Client: What is the target, and where does the antibody sit?

Consultant: It is a DUF469 family protein from Akkermansiaceae, possibly a single domain. The site is a hydrophobic patch between a helix and neighbouring strands, bordered by acidic loops.

Client: The target sequence is: MKKRLRKKYRVGEFKELCFEFSFDYKGDVAAPECEQFLHAFVEECIEANGLDCEGNITDDSCNIIAKAVDPTQTSEAQRQAVKSWLEARSDVELKSFGELQDAWYASC

The starting Fv, numbered sequentially along each chain, is: VH: QVQLLQSGAELVRPGASVTLSCKASGYLNIFVQPHWVKQTPVRGLDWIGAFNVGNGKSASNQKVKGRAILTADKSSSTAYMELRSLTSEDSAVYYCTRSLLFLFLQVWGTGTTVTVSS VL: DVLMTQTPLSLPVSLGGQASISCRSSQSLVSSKGNNKLEWYLQKPGQSPKLLIYKASNRLSGVPDRFSGSGSGTDFTLKISRVETEDLGVYYCFQNLQDPPTFGGGTKLEIK

A model of the two together, with the target as the first chain:
């Protein structure tokens, strides 16, 4: 397939990837440590790894979709970095952690 | 120590629009949801709406649906509420407040007085 | 919309006395996680509202233990022992389980 068509249909080197995960915060949500944790998650877990995220948070359950700033560059290394960061936390319960998925042609 | 700085008092005519702003001294991220609450002496506190920074969607009370536009700008840590087609019933104090993890309303602004007069 | 009914509307008390404020919701406030999504706020004269209690009974850090929240499902109570002048103002219950979130009508606590 020609490069122009690969770009148009977002396949090959133009395929965009994301991964989904869900976690609960186990600490006191009213304490200042909660906001500090959430700030650390954004800075250290997401942004420091070259990622952006979107979320749907209901009843204090955090459901996150992450992808690289350039989504064609979302990598397994980035996914593993996020998973490891969350698993290292004693104040987090990881509920689910998904594989890399197509951001445009999958339910991601 | 997060504080919410609200825009100043507004005096407007019926039928006009007003945009209220609420600047957070901290950060505005996917876990922080700005809310707007109306207060009058007769009705007390009324929840108006909220903006979900994480997905860019808003929810509003049915009483103001279609007239209220809620937004936020992450780079300036500022939430906005535009209220259109004002009537005298919209004269109130409007608080911005924020929830963390979409829980309780822990941090409140000092309120913006809107007066709608003919 | 979930209707939140507070009683009484006005509650005169003596300094050092006790106060009890009722909040009843038209629907259960128990979340899928088993939490009662009911909050109590106090608005002192000339001030913004302040959170006192969340999840029906959890006091926010810095709230005196003479404030006690209780109840479950649809019936909730805020009790204030040894009332002080700084406790005066309007108390609101609030549900944040069903959209739209809704406040009760308020209870004004005042000195006899």
């Amino acid at each position: 397939m020609k490069k122009r068509l690969r770009k148009k249909y977002r396949v090959g080197e133009f395929k965009e990837l994301c991964f989904e995960f869900s976690f609960d915060y186990k600490g006191d949500v009213a304490a200042p440590e909660c906001e500090q944790f959430l700030h650390a998650f954004v800075e250290e877990c997401i942004e420091a790894n070259g990622l952006d995220c979107e979320g749907n948070i209901t009843d204090d359950s955090c459901n996150i979709i992450a992808k690289a700033v350039d989504p064609t560059q979302t990598s397994e290394a980035q996914r593993q970095a996020v998973k490891s960061w969350l698993e290292a936390r004693s104040d987090v319960e990881l509920k689910s952690f998904g594989e890399l998925q197509d951001a445009w042609y999958a339910s991601c | 120590q997060v504080q919410l700085l609200q825009s100043g008092a507004e005096l407007v005519r019926p039928g006009a629009s007003v945009t209220l702003s609420c600047k957070a001294s901290g950060y505005l991220n996917i876990f922080v949801q700005p809310h707007w609450v109306k207060q009058t002496p007769v009705r007390g506190l009324d929840w108006i709406g909220a903006f979900n920074v994480g997905n860019g969607k808003s929810a509003s009370n049915q009483k103001v649906k279609g007239r209220a536009i809620l937004t936020a700008d992450k780079s300036s840590s500022t939430a906005y509420m535009e209220l259109r087609s004002l009537t005298s019933e919209d004269s109130a104090v409007y608080y911005c407040t924020r929830s963390l993890l979409f829980l309780f309303l822990q941090v409140w602004g000092t309120g913006t007085t809107v007066t709608v007069s003919s | 919309d979930v209707l939140m009914t507070q009683t009484p509307l006005s509650l005169p008390v003596s300094l050092g006395g006790q106060a009890s404020i009722s909040c009843r919701s038209s629907q259960s406030l128990v979340s899928s996680k088993g939490n009662n999504k009911l909050e109590w706020y106090l608005q002192k004269p000339g001030q913004s509202p302040k959170l006192l209690i969340y999840k029906a009974s959890n006091r926010l850090s810095g709230v005196p233990d003479r404030f006690s929240g209780s109840g479950s499902g649809t019936d909730f109570t805020l009790k204030i022992s040894r009332v002080e002048t700084e406790d005066l103002g309007v108390y609101y219950c609030f549900q944040n389980l069903q959209d739209p979130p809704t406040f009760g009508g308020g209870t004004k606590l005042e000195i006899k």

Consultant: Every structure here, and every gain, loss or tie, is calculated rather than measured. Each mutant is compared with the parent, the best design so far.

Client: What does heavy p.Ile30Val/p.Phe31His/p.Gly54Trp do?

Consultant: Ile30 and Gly54 only graze the target, while Phe31 nestles among its Phe23, Leu38, Phe41, Val42, Ile57, Cys62 and Ile64. The mutant comes out far behind in the prediction. The pose shifts: Val30 meets Val42 and Trp54 lies against the strand around Glu54, but His31 has no stable contact. Polar histidine probably suits that greasy pocket poorly.

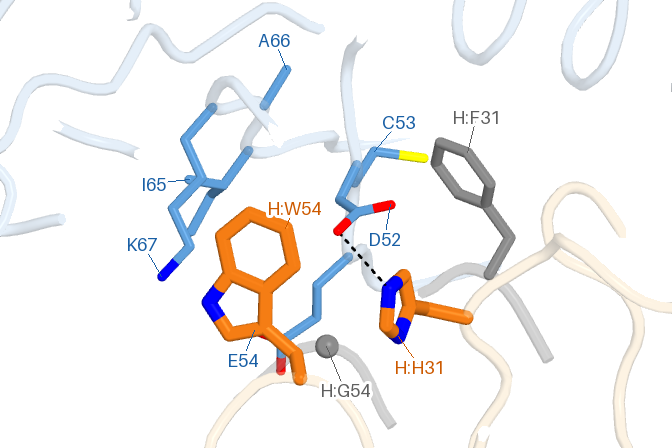
Heavy p.Phe31His/p.Gly54Trp near target Asp52–Glu54 and Ile65–Lys67, with the old binder overlaid on the new pose, old side chains gray, new ones orange and target residues blue. Each close-up shows one of several predicted models, with close polar atoms joined by dashes; the text counts only contacts that most of the models share.

Client: And heavy p.Phe31Ser/p.Leu101His?

Consultant: Phe31 and Leu101 both press on target Leu38 and Ile57. Predicted affinity is much lower. No reliable pose emerges, plausibly because two hydrophobic anchors turn polar together.

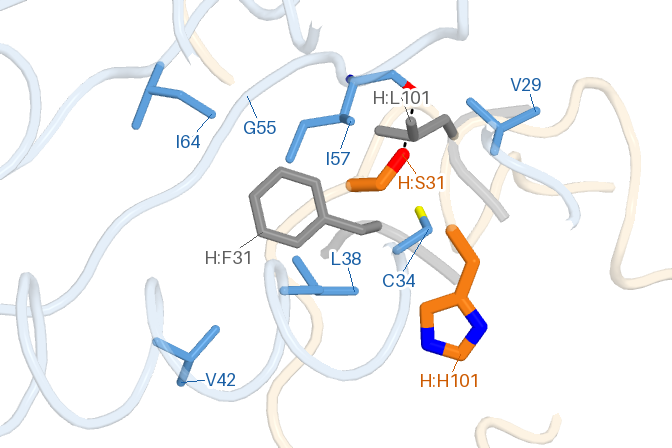
Heavy p.Phe31Ser/p.Leu101His near target Leu38, Val42 and Ile57.

Client: How about heavy p.Phe31Tyr/p.Leu100Tyr with light p.Ser31Asp?

Consultant: Heavy Phe31 fills the pocket, Leu100 touches target Cys34, Glu35 and Leu38, and light Ser31 hydrogen-bonds to Asp59. The set is predicted to impair binding severely. Placement is uncertain, though a buried hydroxyl or an aspartate facing Asp59 could be costly.

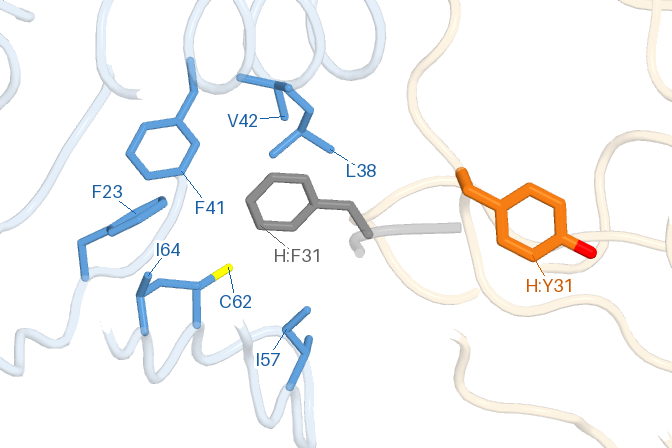
Heavy p.Phe31Tyr laid onto the parent's pose, near target Phe23, Phe41 and Ile57.

Client: What about heavy p.Leu101Arg/p.Leu103Lys with light p.Lys37Ile?

Consultant: Leu101 covers target Leu38 and Ile57, Leu103 touches Val29 and Asp60, and Lys37 forms a salt bridge with Asp59. This is expected to reduce affinity sharply. The model finds no convincing pose; charges on hydrophobic surface and a removed salt bridge may both contribute.

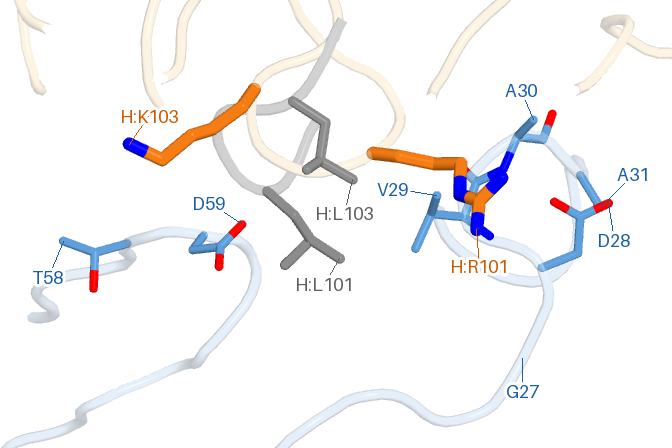
Heavy p.Leu101Arg/p.Leu103Lys laid onto the parent's pose, near target Val29 and Asp59.

Client: Heavy p.Asn29Gln with light p.Tyr54Pro?

Consultant: Asn29 rests on target Val42, and framework Tyr54 contacts Asp28 and Ala30. In the prediction, the pair falls far behind. Neither new residue holds a contact, and the pose moves. Proline lacks tyrosine's reach and may distort the framework.

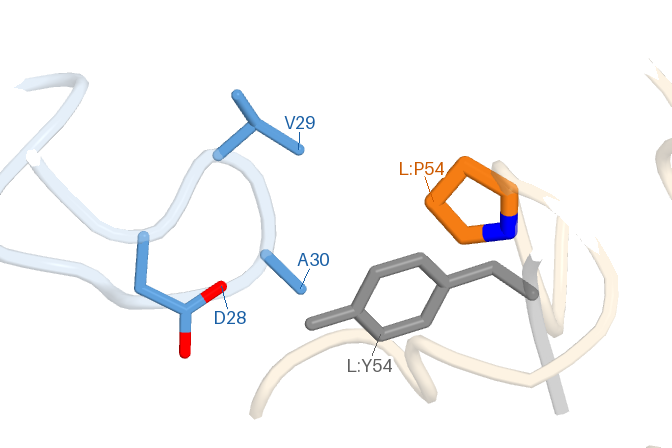
Light p.Tyr54Pro beside target Asp28, Val29 and Ala30.

Client: Heavy p.Gln106Asp with light p.Lys33Arg?

Consultant: Gln106 hydrogen-bonds to the backbone of target Ala30, while Lys33 engages Asp24, Asp59 and Ser61. Predicted affinity is higher, and this becomes the parent. Asp106 makes no lasting contact, Arg33 forms a salt bridge with Asp60, and heavy Leu101 gains a backbone hydrogen bond with Asp59. Arginine may suit this acidic loop, but neither substitution is isolated.

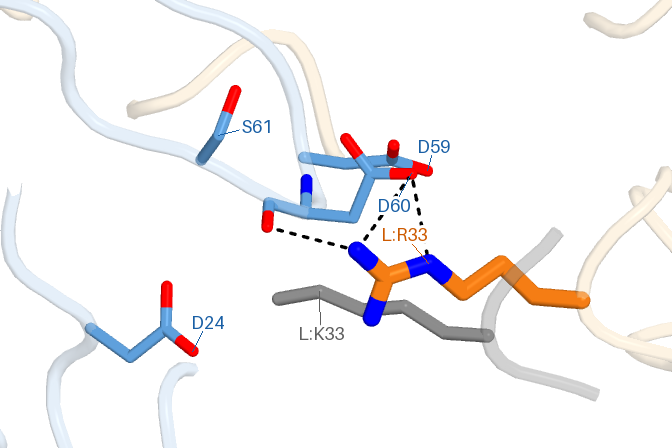
Light p.Lys33Arg near target Asp24, Asp59, Asp60 and Ser61.

Client: What happens with heavy p.Asn29His/p.Gly56Asp and light p.Lys37Tyr?

Consultant: Asn29 touches target Val42, Gly56 has no regular partner, and Lys37 pairs with Asp59. The prediction puts this mutant far behind. His29 adds Leu38 and Asp56 stays unengaged, while Tyr37 only brushes Asp59. Losing that salt bridge probably hurts.

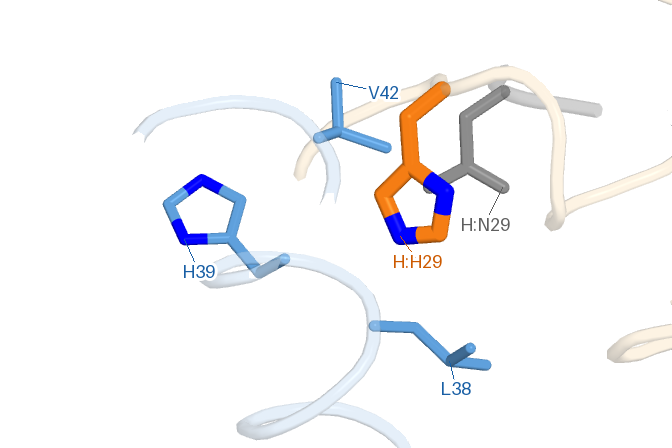
Heavy p.Asn29His near target Leu38, His39 and Val42.

Client: And heavy p.Asn29His/p.Asp106Glu?

Consultant: Asn29 lies on target Val42, and Asp106 has no stable partner. The pair is predicted to impair binding. His29 again reaches Leu38, but the longer Glu106 approaches target Glu35, suggesting repulsion. Both His29 mutants also lose the backbone bond between heavy Leu101 and Asp59.

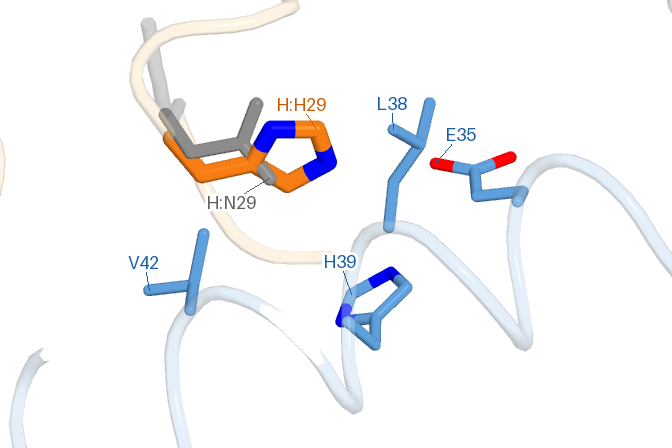
Heavy p.Asn29His near target Glu35, Leu38 and Val42.

Client: How does heavy p.Pro34Met/p.Ser58Ala/p.Phe102Asp fare?

Consultant: Of these, only Phe102 steadily touches the target, at Ile57. Affinity is expected to be greatly reduced. Asp102 keeps that contact and hydrogen-bonds to the Asp59 backbone, but puts negative charge by an acidic loop, a likely penalty. Met34 and Ala58 stay unengaged, though they could alter the antibody's shape.

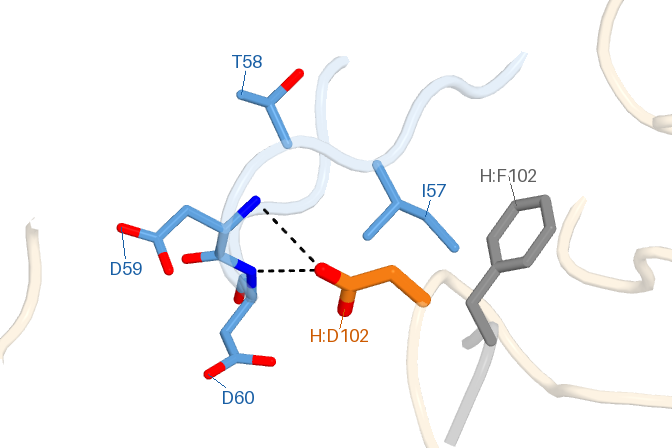
Heavy p.Phe102Asp beside target Ile57 through Asp60.

Client: Heavy p.Lys57Glu/p.Phe102Met with light p.Asn96Ser?

Consultant: Again only Phe102 has a steady contact, with target Ile57. This mutant comes out ahead in the prediction and is carried forward. Met102 still lies on Ile57, while Glu57 and Ser96 have no consistent partner. Flexible, nonpolar methionine may fit well, but the contacts don't explain the gain.

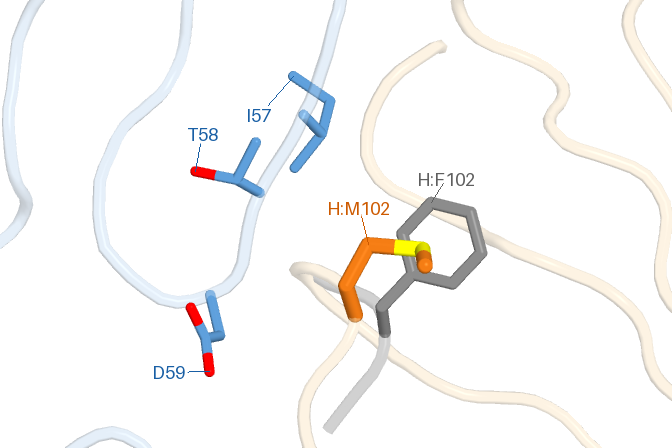
Heavy p.Phe102Met beside target Ile57, Thr58 and Asp59.

Client: What of heavy p.Tyr27His/p.Phe31Tyr?

Consultant: Tyr27 leans on target His39, and Phe31 occupies the pocket. Predicted affinity is far lower. His27 loses hold, and Tyr31 touches His39 but misses Phe41, Cys62 and Ile64. Its hydroxyl seems to keep the ring from seating deeply.

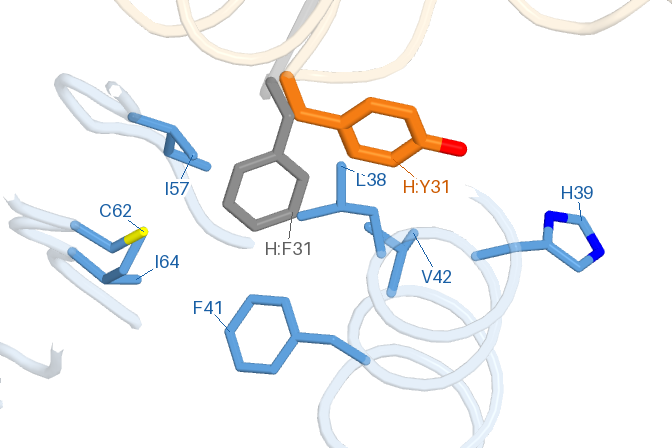
Heavy p.Phe31Tyr near target His39, Phe41, Cys62 and Ile64.

Client: Heavy p.Phe31Tyr/p.Leu100Lys?

Consultant: Phe31 is in the pocket, with Leu100 against target Glu35 and Leu38. Together they are predicted to impair binding greatly. Lys100 forms a salt bridge with Glu35 but leaves Leu38, and Tyr31 again sits shallowly. The charge pair apparently cannot repay the lost packing.

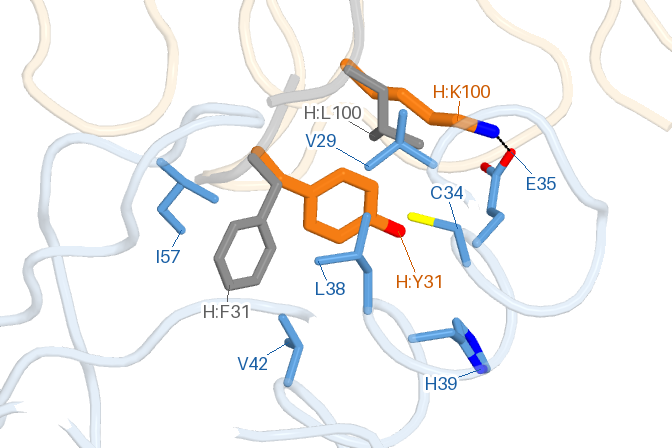
Heavy p.Phe31Tyr/p.Leu100Lys near target Glu35, Leu38 and Ile57.

Client: Heavy p.Tyr27Arg with light p.Tyr54Arg?

Consultant: These tyrosines rest on target His39 and Ala30, respectively. The mutant lands far behind in the prediction. Arg27 pairs with Glu43 and Glu47, and Arg54 with Asp60, which light Arg33 no longer bridges. Exposed salt bridges may be worth less than the aromatic packing they replace.

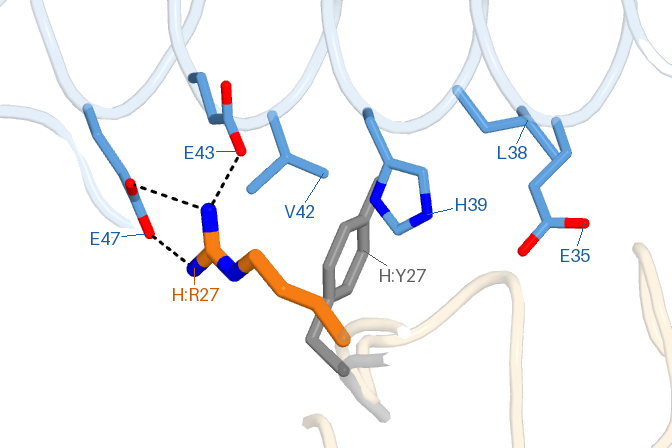
Heavy p.Tyr27Arg near target His39, Glu43 and Glu47.

Client: Heavy p.Asn52Ser with light p.Leu60Phe?

Consultant: Asn52 has no steady partner, and Leu60 just skims target Ala30. The pair is expected to enhance affinity, giving a new parent. Phe60 settles on Ala30, while Ser52 grazes Gly55. The larger ring plausibly covers that loop better, although serine may contribute.

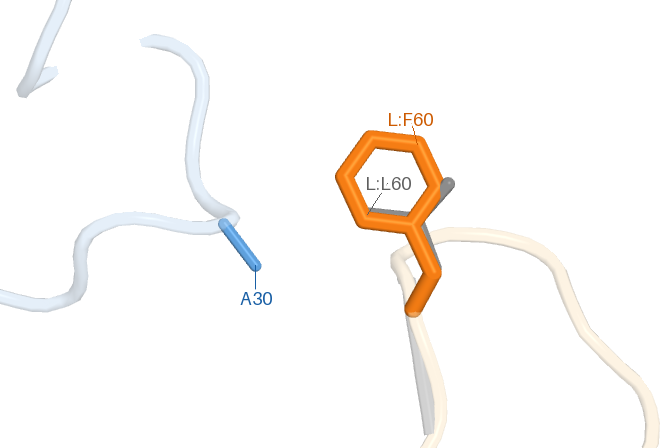
Light p.Leu60Phe beside target Ala30.

Client: Heavy p.Phe31Tyr with light p.Arg33Tyr?

Consultant: Phe31 holds the pocket, and Arg33 lies against target Asp60. Predicted affinity is much lower. Tyr33 keeps that contact without the positive charge, and Tyr31 misses Phe23, Phe41 and Cys62, again suggesting the pocket disfavors a hydroxyl.

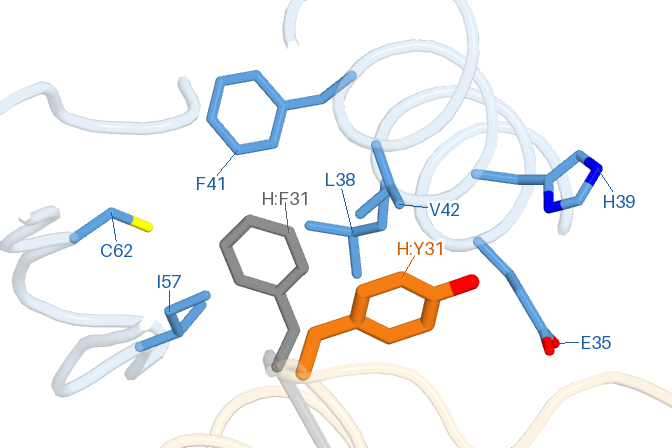
Heavy p.Phe31Tyr near target Leu38, Phe41 and Cys62.

Client: What does heavy p.Tyr27Arg/p.Phe31Val/p.Leu101Trp give?

Consultant: Tyr27 touches target His39, Phe31 the pocket, and Leu101 both Leu38 and Ile57. It comes out behind in the prediction. In a shifted pose, Arg27 pairs with Glu43, Val31 stays on the helix, and Trp101 reaches Phe41, Val42, Cys53, Ile57 and Ile64. Tryptophan may partly refill the vacated pocket, limiting the loss.

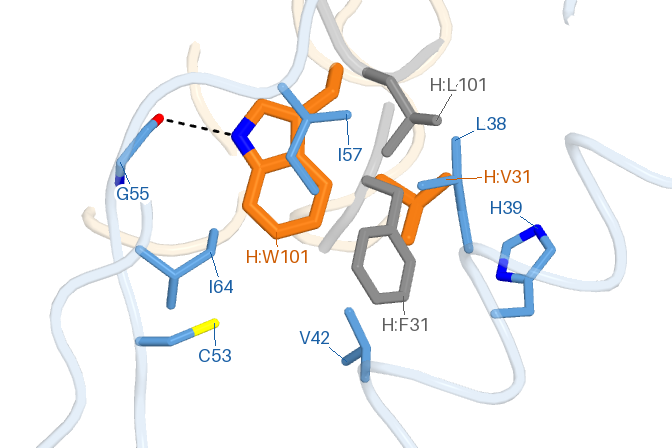
Heavy p.Phe31Val/p.Leu101Trp near target Val42, Ile57 and Ile64, with the old binder overlaid on the new pose.

Client: And heavy p.Tyr27Thr/p.Asn55Glu/p.Leu101Ala?

Consultant: Tyr27 meets target His39, Asn55 hydrogen-bonds to Gly55 and Asn56, and Leu101 covers Leu38 and Ile57. A large reduction in affinity is expected. Glu55 keeps those bonds, but Thr27 disengages, Ala101 leaves Leu38, and heavy Phe31 loses its deep contacts. The smaller side chains probably support it less well.

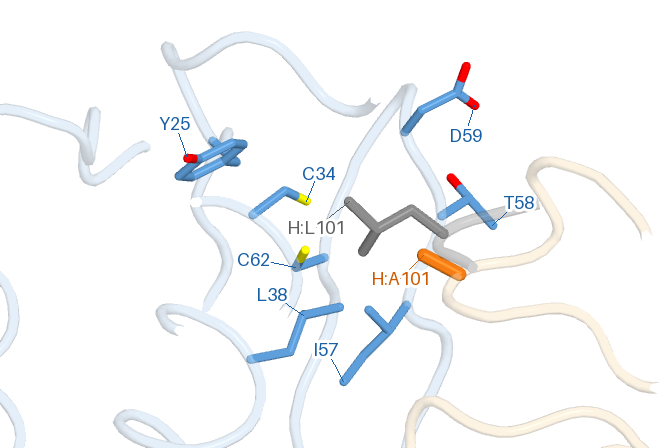
Heavy p.Leu101Ala near target Leu38, Ile57 and Asp59.

Client: How about heavy p.Asn29Val/p.Phe31Ser?

Consultant: Asn29 touches target Val42, beside Phe31 in the pocket. These are predicted to impair binding heavily. Val29 adds His39, but Ser31 retains only Leu38 and Ile57, presumably leaving the pocket underfilled.

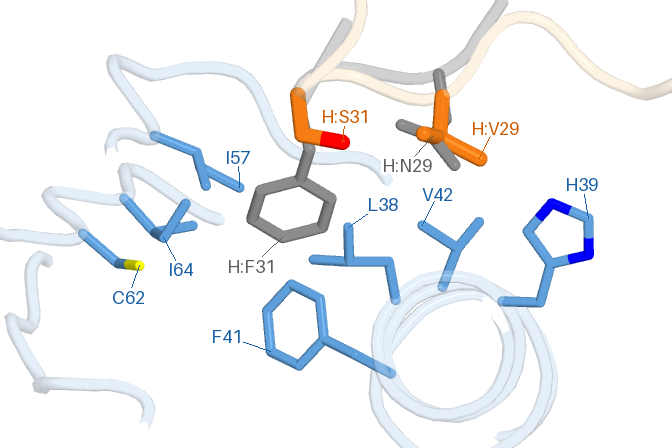
Heavy p.Asn29Val/p.Phe31Ser near target Leu38, His39 and Ile57.

Client: Which design is best overall?

Consultant: The one carrying heavy p.Asn52Ser/p.Lys57Glu/p.Phe102Met/p.Gln106Asp and light p.Lys33Arg/p.Leu60Phe/p.Asn96Ser. Its interface is modelled with confidence, and its predicted affinity is far higher than the start's.

Its sequence is: VH: QVQLLQSGAELVRPGASVTLSCKASGYLNIFVQPHWVKQTPVRGLDWIGAFSVGNGESASNQKVKGRAILTADKSSSTAYMELRSLTSEDSAVYYCTRSLLMLFLDVWGTGTTVTVSS VL: DVLMTQTPLSLPVSLGGQASISCRSSQSLVSSRGNNKLEWYLQKPGQSPKLLIYKASNRFSGVPDRFSGSGSGTDFTLKISRVETEDLGVYYCFQSLQDPPTFGGGTKLEIK

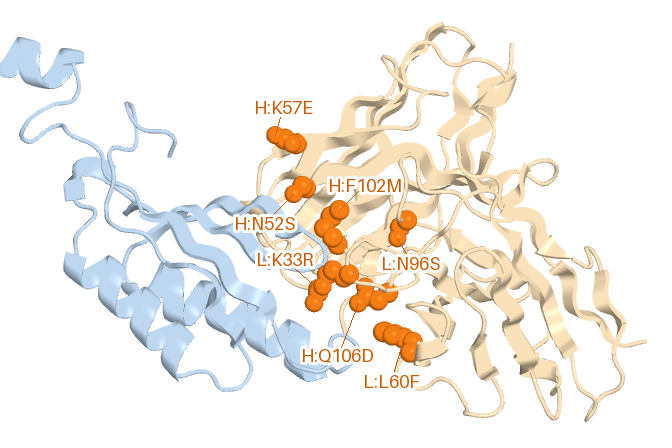
The final complex, with the target pale blue, the binder pale orange and side chains that differ from the start as orange spheres.

Client: So what does this target want?

Consultant: The predictions favor a hydrophobic centre: heavy Phe31 in the pocket, leucines at heavy 100 and 101 over target Leu38 and Ile57, methionine at 102, and nonpolar 103 and 104 on Val29. Around it they favor aromatics, with heavy Tyr27 on His39 and light Tyr54 and Phe60 on Ala30. Heavy Gly54 and Asn55 hydrogen-bond to the strand at Gly55. Positive charge suits the acidic rim: heavy Arg98 at Glu35, and light Arg33 and Lys37 by Asp60 and Asp59.

Substitutions always come in groups, so individual credit is uncertain. Still, the predictions argue against polar or small residues at heavy 31, even tyrosine, against new acids near Glu35 or Asp59, and against trading hydrophobic packing for salt bridges.